The starting design is a nanobody modelled against the DHFR domain of segregation and condensation protein A from Mycoplasma pneumoniae.

Target: MITLIWCQDKHFGIGRDNTIPWKLTEANQHFYNTTKNQTVVMGYNTFQELGDKLTDHNVVVLSKKHFEELQNNTNIKVFNSIEKLLQHHFNRDLYVIGGKQIFHHFIELADRLIISVLPVDFKCNLRLKLGLDSFELMQEQQHSQFKVQYWHKKHPERLSFNVFLE

Starting binder: QLQLVESGGGLVQPGGSLRLSCEASGFIFSISSMGWYRQAPGKQRELVAYITSSGSTNYADSVKGRFTISRDNAKNTVYLQMNSLRPEDTAIYYCAKIVIFMGGLEVDYWGKGTPVTVSS

Backbone model:
């Protein structure tokens, strides 16, 4: 099962001027609790920001540019193609945690989305517009400063009639 | 071992200037986000400014136009240039290694602090 997890403002914003304009300790705690003891997939920049803090995770990095640099790190797995990453993790649960380009690579493969949504416009200039037409909202959980949305991949609609009986 | 060593604090008159420095070791500085915080007597520690690994900066409203954060990756050092100092800028100033992810900014490691006093 492939899950994408991120935090955004009300207008799909995920950053402003190469940073995050909000501070939500509870949203970070939700992330750590949700992904604890799981396999987490990320790009190079996310790894450089978080890698040292992900001590309870199986860390996987997808990077073509930095593939050779990261080969010497014995604490992570690195892949230069999504196909090899998926083959290595057959039937494993994967949590994709960013950034923007990594989310775009995985959206068509995703089974589930977990989205923390703030009710305020932070005037972001980095936005994540993935096209959620293939997903349906299953649940919302309200927190003090944001809500968490759980989205699942839609099933192809079954034929509405029993062809063999009618 | 991760270390953050602040310097450049002291006593200065209102309208004066100070330049704080923070030398970092024990982590890859060039890819890390760094910040300056301050704590006045009887108040909570507050963010003053931060600078991302890409060089993007952010400032508290109370210091915009007076303070400038910068970094020198060759020296593993982050700076805070403080101009037009006011008595309300009196505080202990802390360097911090920060992480900016998903739910925003977290402090990963605190420096020991350097005191700044602005008085007549």

Residues are numbered sequentially, not by an antibody scheme. All structures and binding effects are computed rather than measured.

The binder's CDR3 loop makes most of the contacts: F101 and M102 meet a largely hydrophobic patch around target F31, while E106 forms a salt bridge with target K53. CDR2 hydrogen-bonds to the target's D17–T19 loop, and I31 in CDR1 rests against target Q48.

## Step 1: S56R + V99Y + M102L

In CDR2, S56 hydrogen-bonds to the target's D17 backbone. In CDR3, V99 touches target E49, and M102 meets target I5, W6 and F31. Is replacing all three bad news for predicted binding? No, it is slightly good news, and this becomes the current lead.

The pose shifts. R56 forms a salt bridge with target E49, Y99 lies against target L50 and K53, and L102 loses target I5. Binder K97 also pairs with target D52. The new charge pairs may help, though no substitution is isolated.

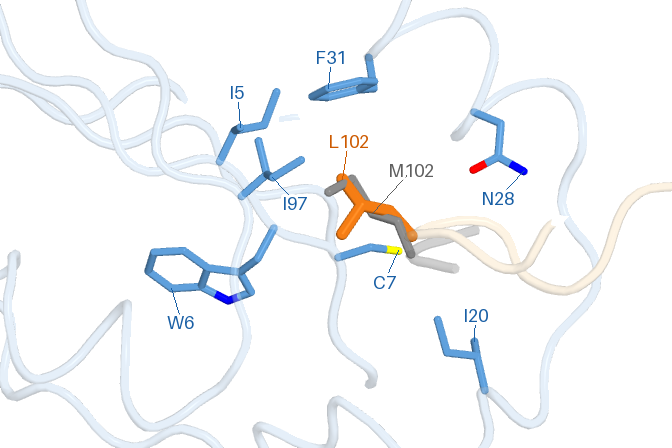
M102L near target I5, W6 and F31, with the old side chain gray, the new one orange and target residues blue. The close-ups each come from a single predicted structure, whose polar contacts are dashed; the text counts only contacts that most of the models share.

## Step 2: I98L + Y99V + E106D

In CDR3, I98 has no steady contact, Y99 touches target L50 and K53, and E106 hydrogen-bonds to target T25 and N28. Do these substitutions undermine the current lead? Yes, severely, in the prediction.

No reliable pose emerges. The shorter side chains at 99 and 106 may fall short of their partners.

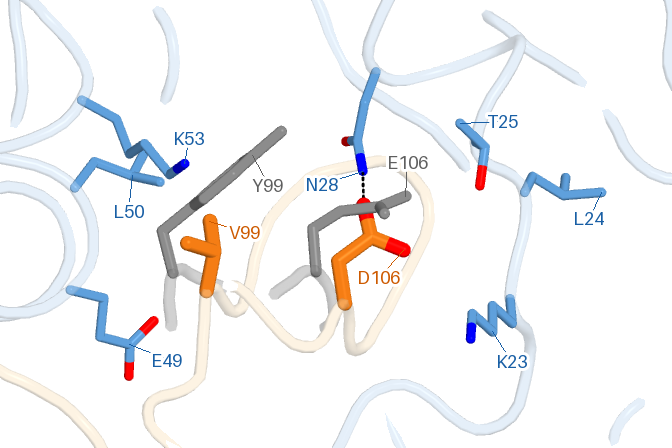
E106D and Y99V near target T25, N28, L50 and K53.

## Step 3: R56N + I100K

R56 pairs with target E49, while I100 in CDR3 rests against target I20 and E49. Is this variant a weaker or stronger partner? Far weaker, the model predicts.

The binder cannot be placed confidently. Removing a salt bridge while putting a charge beside hydrophobic target I20 could explain this.

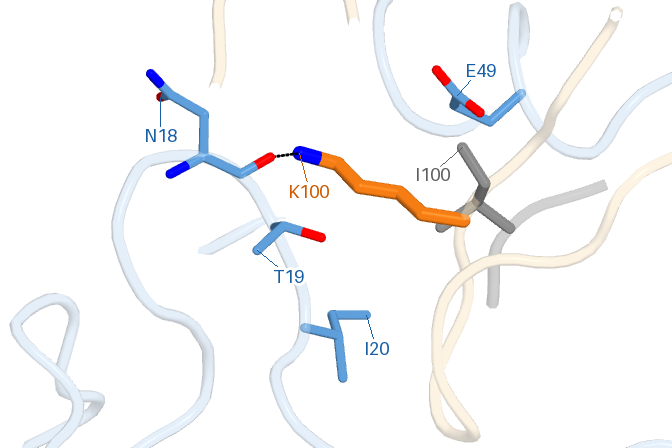
I100K near target T19, I20 and E49.

## Step 4: Y99V + I100V

Y99 covers target L50 and K53, and I100 contacts target I20 and E49. Are two valines bad news for predicted binding? Yes, very bad news.

The pose is uncertain. The starting design accommodates V99, so the cause may be the shortening at 100, or valine at 99 suiting the shifted pose poorly.

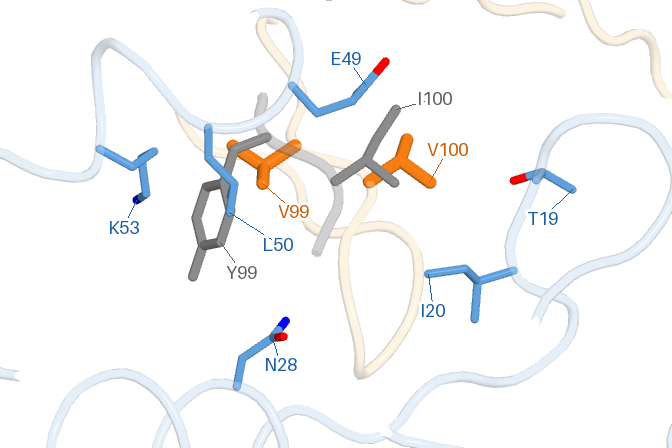
Y99V and I100V near target I20, E49, L50 and K53.

## Step 5: R56N + L105Y + D108E

R56 pairs with target E49. In CDR3, L105 grazes target W22 and K23, and D108 pairs with target K53. Does this combination undermine the current lead? Yes, predicted binding falls.

N56 lies against target D17 and N18, Y105 engages target K23, and E108 still pairs with target K53. The salt bridges to target E49 and D52 disappear, probably outweighing the gains.

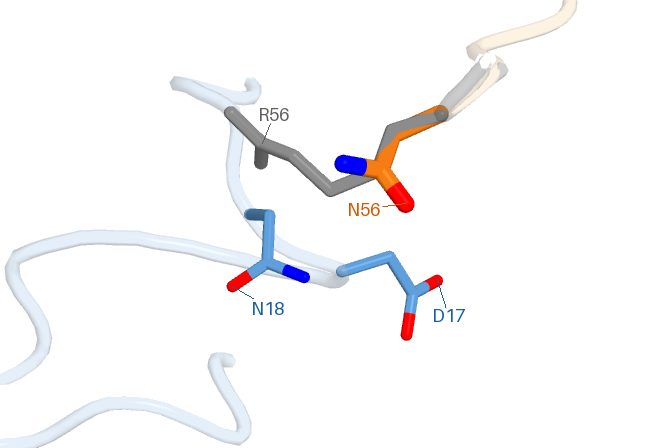
R56N near target D17 and N18, with the old binder laid onto the new pose.

## Step 6: G103W

The backbone of G103 in CDR3 hydrogen-bonds to target L24 and N28. Does tryptophan make a weaker or stronger partner? Far weaker, by prediction.

No dependable pose is found. The double ring may be too bulky for this site.

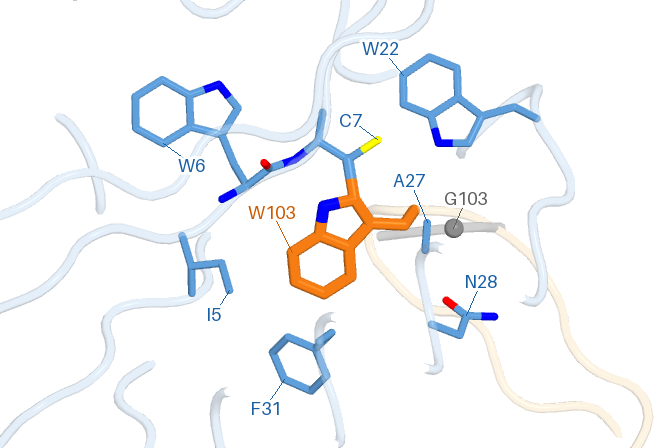
G103W near target W22, A27, N28 and F31.

## Step 7: L102M + G103F

L102 touches target W6 and F31, beside G103's backbone bonds to target L24 and N28. Is this pair bad news for predicted binding? Neither good nor bad, so the current lead stays.

M102 reaches target I5, W6, C7 and I97. F103 keeps the backbone bond to target L24 and settles against target C7, A27, N28 and F31. A single ring appears to fit, but binder F101 and E106 lose contacts with target N28, perhaps cancelling the benefit.

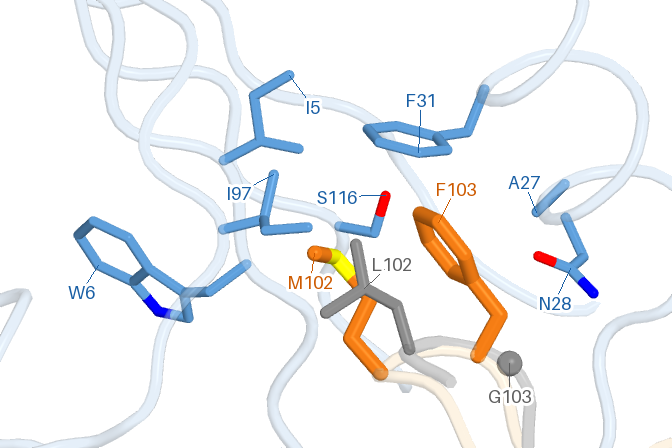
L102M and G103F near target W6, A27, N28 and F31.

## Step 8: L102M + L105I

L102 rests on target W6 and F31, while L105 skims target W22 and K23. Do these substitutions undermine what the current lead does well? No, they are predicted to build on it, and both are carried forward.

M102 contacts target I5, W6, C7 and F31, and binder G104 gains a backbone bond to target N28. I105 only brushes target T19 and K23. Flexible methionine plausibly fills the hydrophobic patch better than branched leucine, though either substitution could contribute.

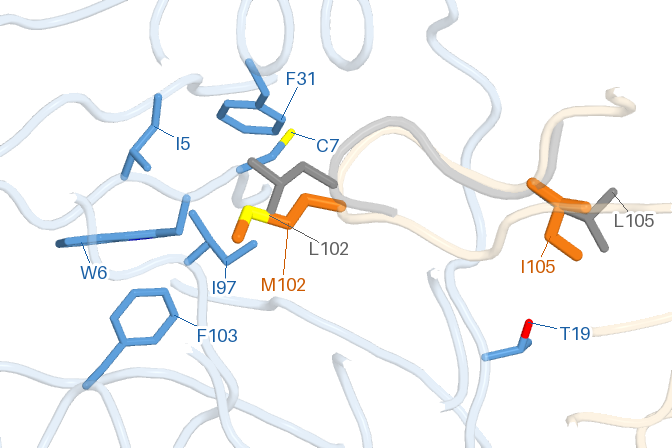
L102M and L105I near target I5, W6, C7, T19 and F31.

## Step 9: R56G

R56 both lies against target E49 and pairs with its charge. Is the glycine variant a weaker or stronger partner? Much weaker, as computed.

G56 makes no steady contact, and binder Y50, S53 and N58 lose hydrogen bonds to target N18, Q48 and D17, respectively. Arginine seems to hold the surrounding CDR2 in place.

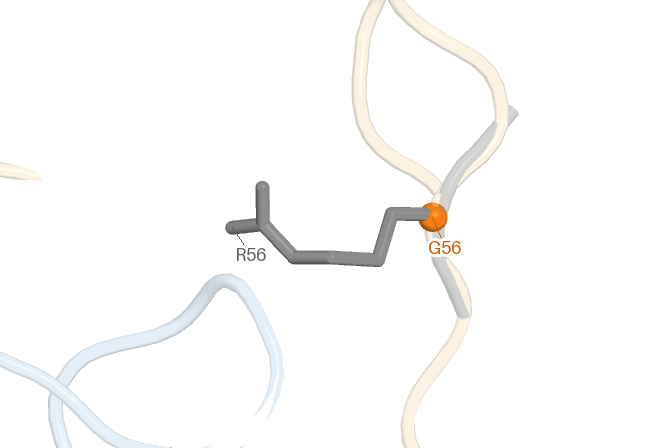
R56G, with the old binder laid onto the new pose and no target residue close enough to draw.

## Step 10: F101L + G103Y

F101 sits among target N28, F31, L50 and I97, and G103 bonds to target L24 and N28. Is this exchange bad news for predicted binding? Yes, slightly.

L101 keeps only target F31 and L50, while Y103 makes the contacts phenylalanine makes in step 7. The added ring may not quite repay the packing lost at 101.

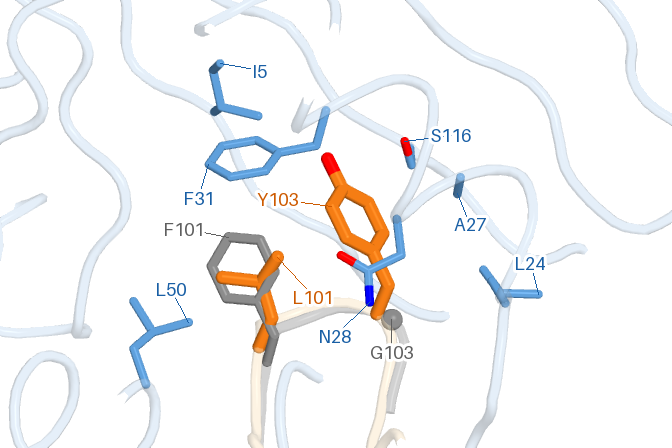
F101L and G103Y near target L24, N28, F31 and L50.

## Step 11: R56K

R56 forms a salt bridge with target E49. Does lysine, also positive, undermine the current lead? Yes, modelled binding weakens.

K56 rests against target N18 instead, and binder S53 loses its bond to target Q48. Charge alone seems insufficient: arginine's longer reach and broad hydrogen-bonding tip probably matter.

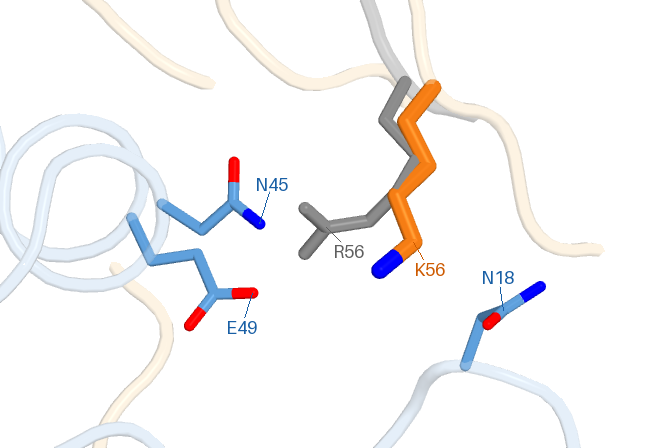
R56K near target N18, N45 and E49.

## Step 12: I31Y

I31 in CDR1 now only grazes target Q48, G51 and D52. Does tyrosine make a weaker or stronger partner? Weaker, the prediction suggests.

Y31 merely brushes target Q48 and E69, while CDR2 loses hydrogen bonds and its salt bridge to target E49. The cost looks indirect, and the local contacts do not explain it.

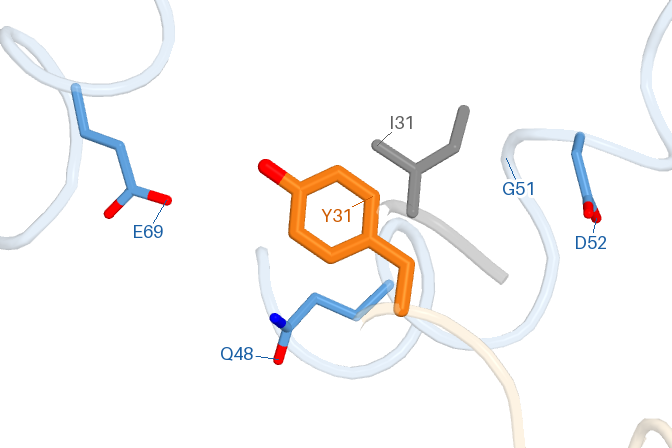
I31Y near target Q48, G51, D52 and E69.

## Step 13: S32N

S32 in CDR1 scarcely reaches target D52. Is asparagine bad news for predicted binding? No, it is good news, and this variant becomes the current lead.

N32 lies against target D52 and hydrogen-bonds to both its backbone and its side chain. The longer amide probably spans a gap that serine cannot.

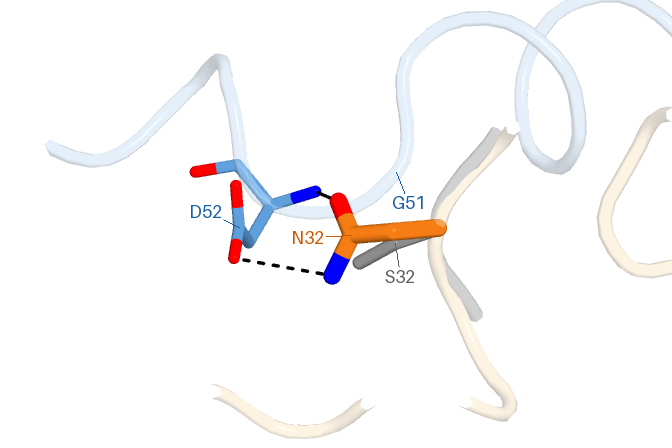
S32N near target G51 and D52.

## Step 14: N32Y + Y99W

N32 and Y99 both hydrogen-bond to target D52, and Y99 also touches target L50 and K53. Do larger aromatics undermine the current lead? Yes, predicted binding drops sharply.

The model settles on no trustworthy pose. The rings may crowd target D52 and disrupt its hydrogen bonds, but their effects cannot be separated.

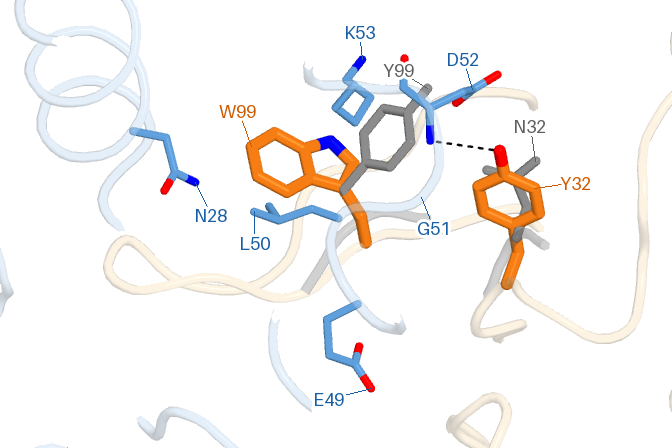
N32Y and Y99W near target L50, D52 and K53.

## What the predictions favor

The best design comes from step 13. It carries S32N + S56R + V99Y + L105I and is predicted to bind far better than the start, with a confidently modelled interface.

Final binder: QLQLVESGGGLVQPGGSLRLSCEASGFIFSINSMGWYRQAPGKQRELVAYITSSGRTNYADSVKGRFTISRDNAKNTVYLQMNSLRPEDTAIYYCAKIYIFMGGIEVDYWGKGTPVTVSS

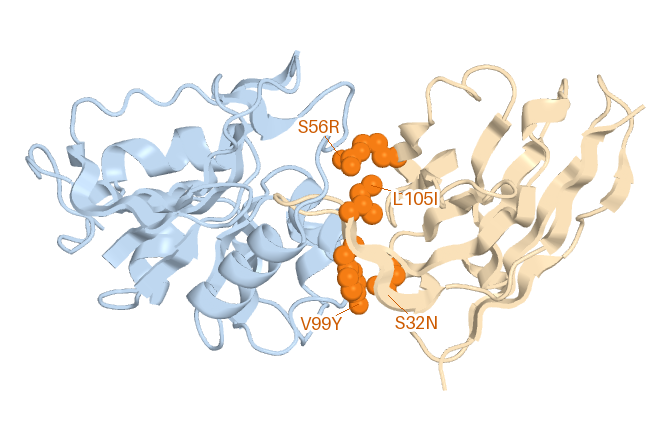
The final complex, with the target pale blue, the binder pale orange and side chains that differ from the start as orange spheres.

The predictions favor a hydrophobic CDR3 tip, with an aromatic F101 and a flexible M102 around target F31. Binder I100 and G103 supply backbone bonds to target E49 and L24, and E106 reaches target N28, Y32 and K53. Around this core, they favor partners for the target's acidic residues: arginine at 56 for target E49, and asparagine at 32, lysine at 97 and tyrosine at 99 for target D52.

They disfavor replacing binder R56, even with lysine, and placing tryptophan at 103 or tyrosine at 31. Shortening 99, 100, 101 or 106, charging 100, and enlarging 32 and 99 also look risky, although that evidence comes only from combined substitutions.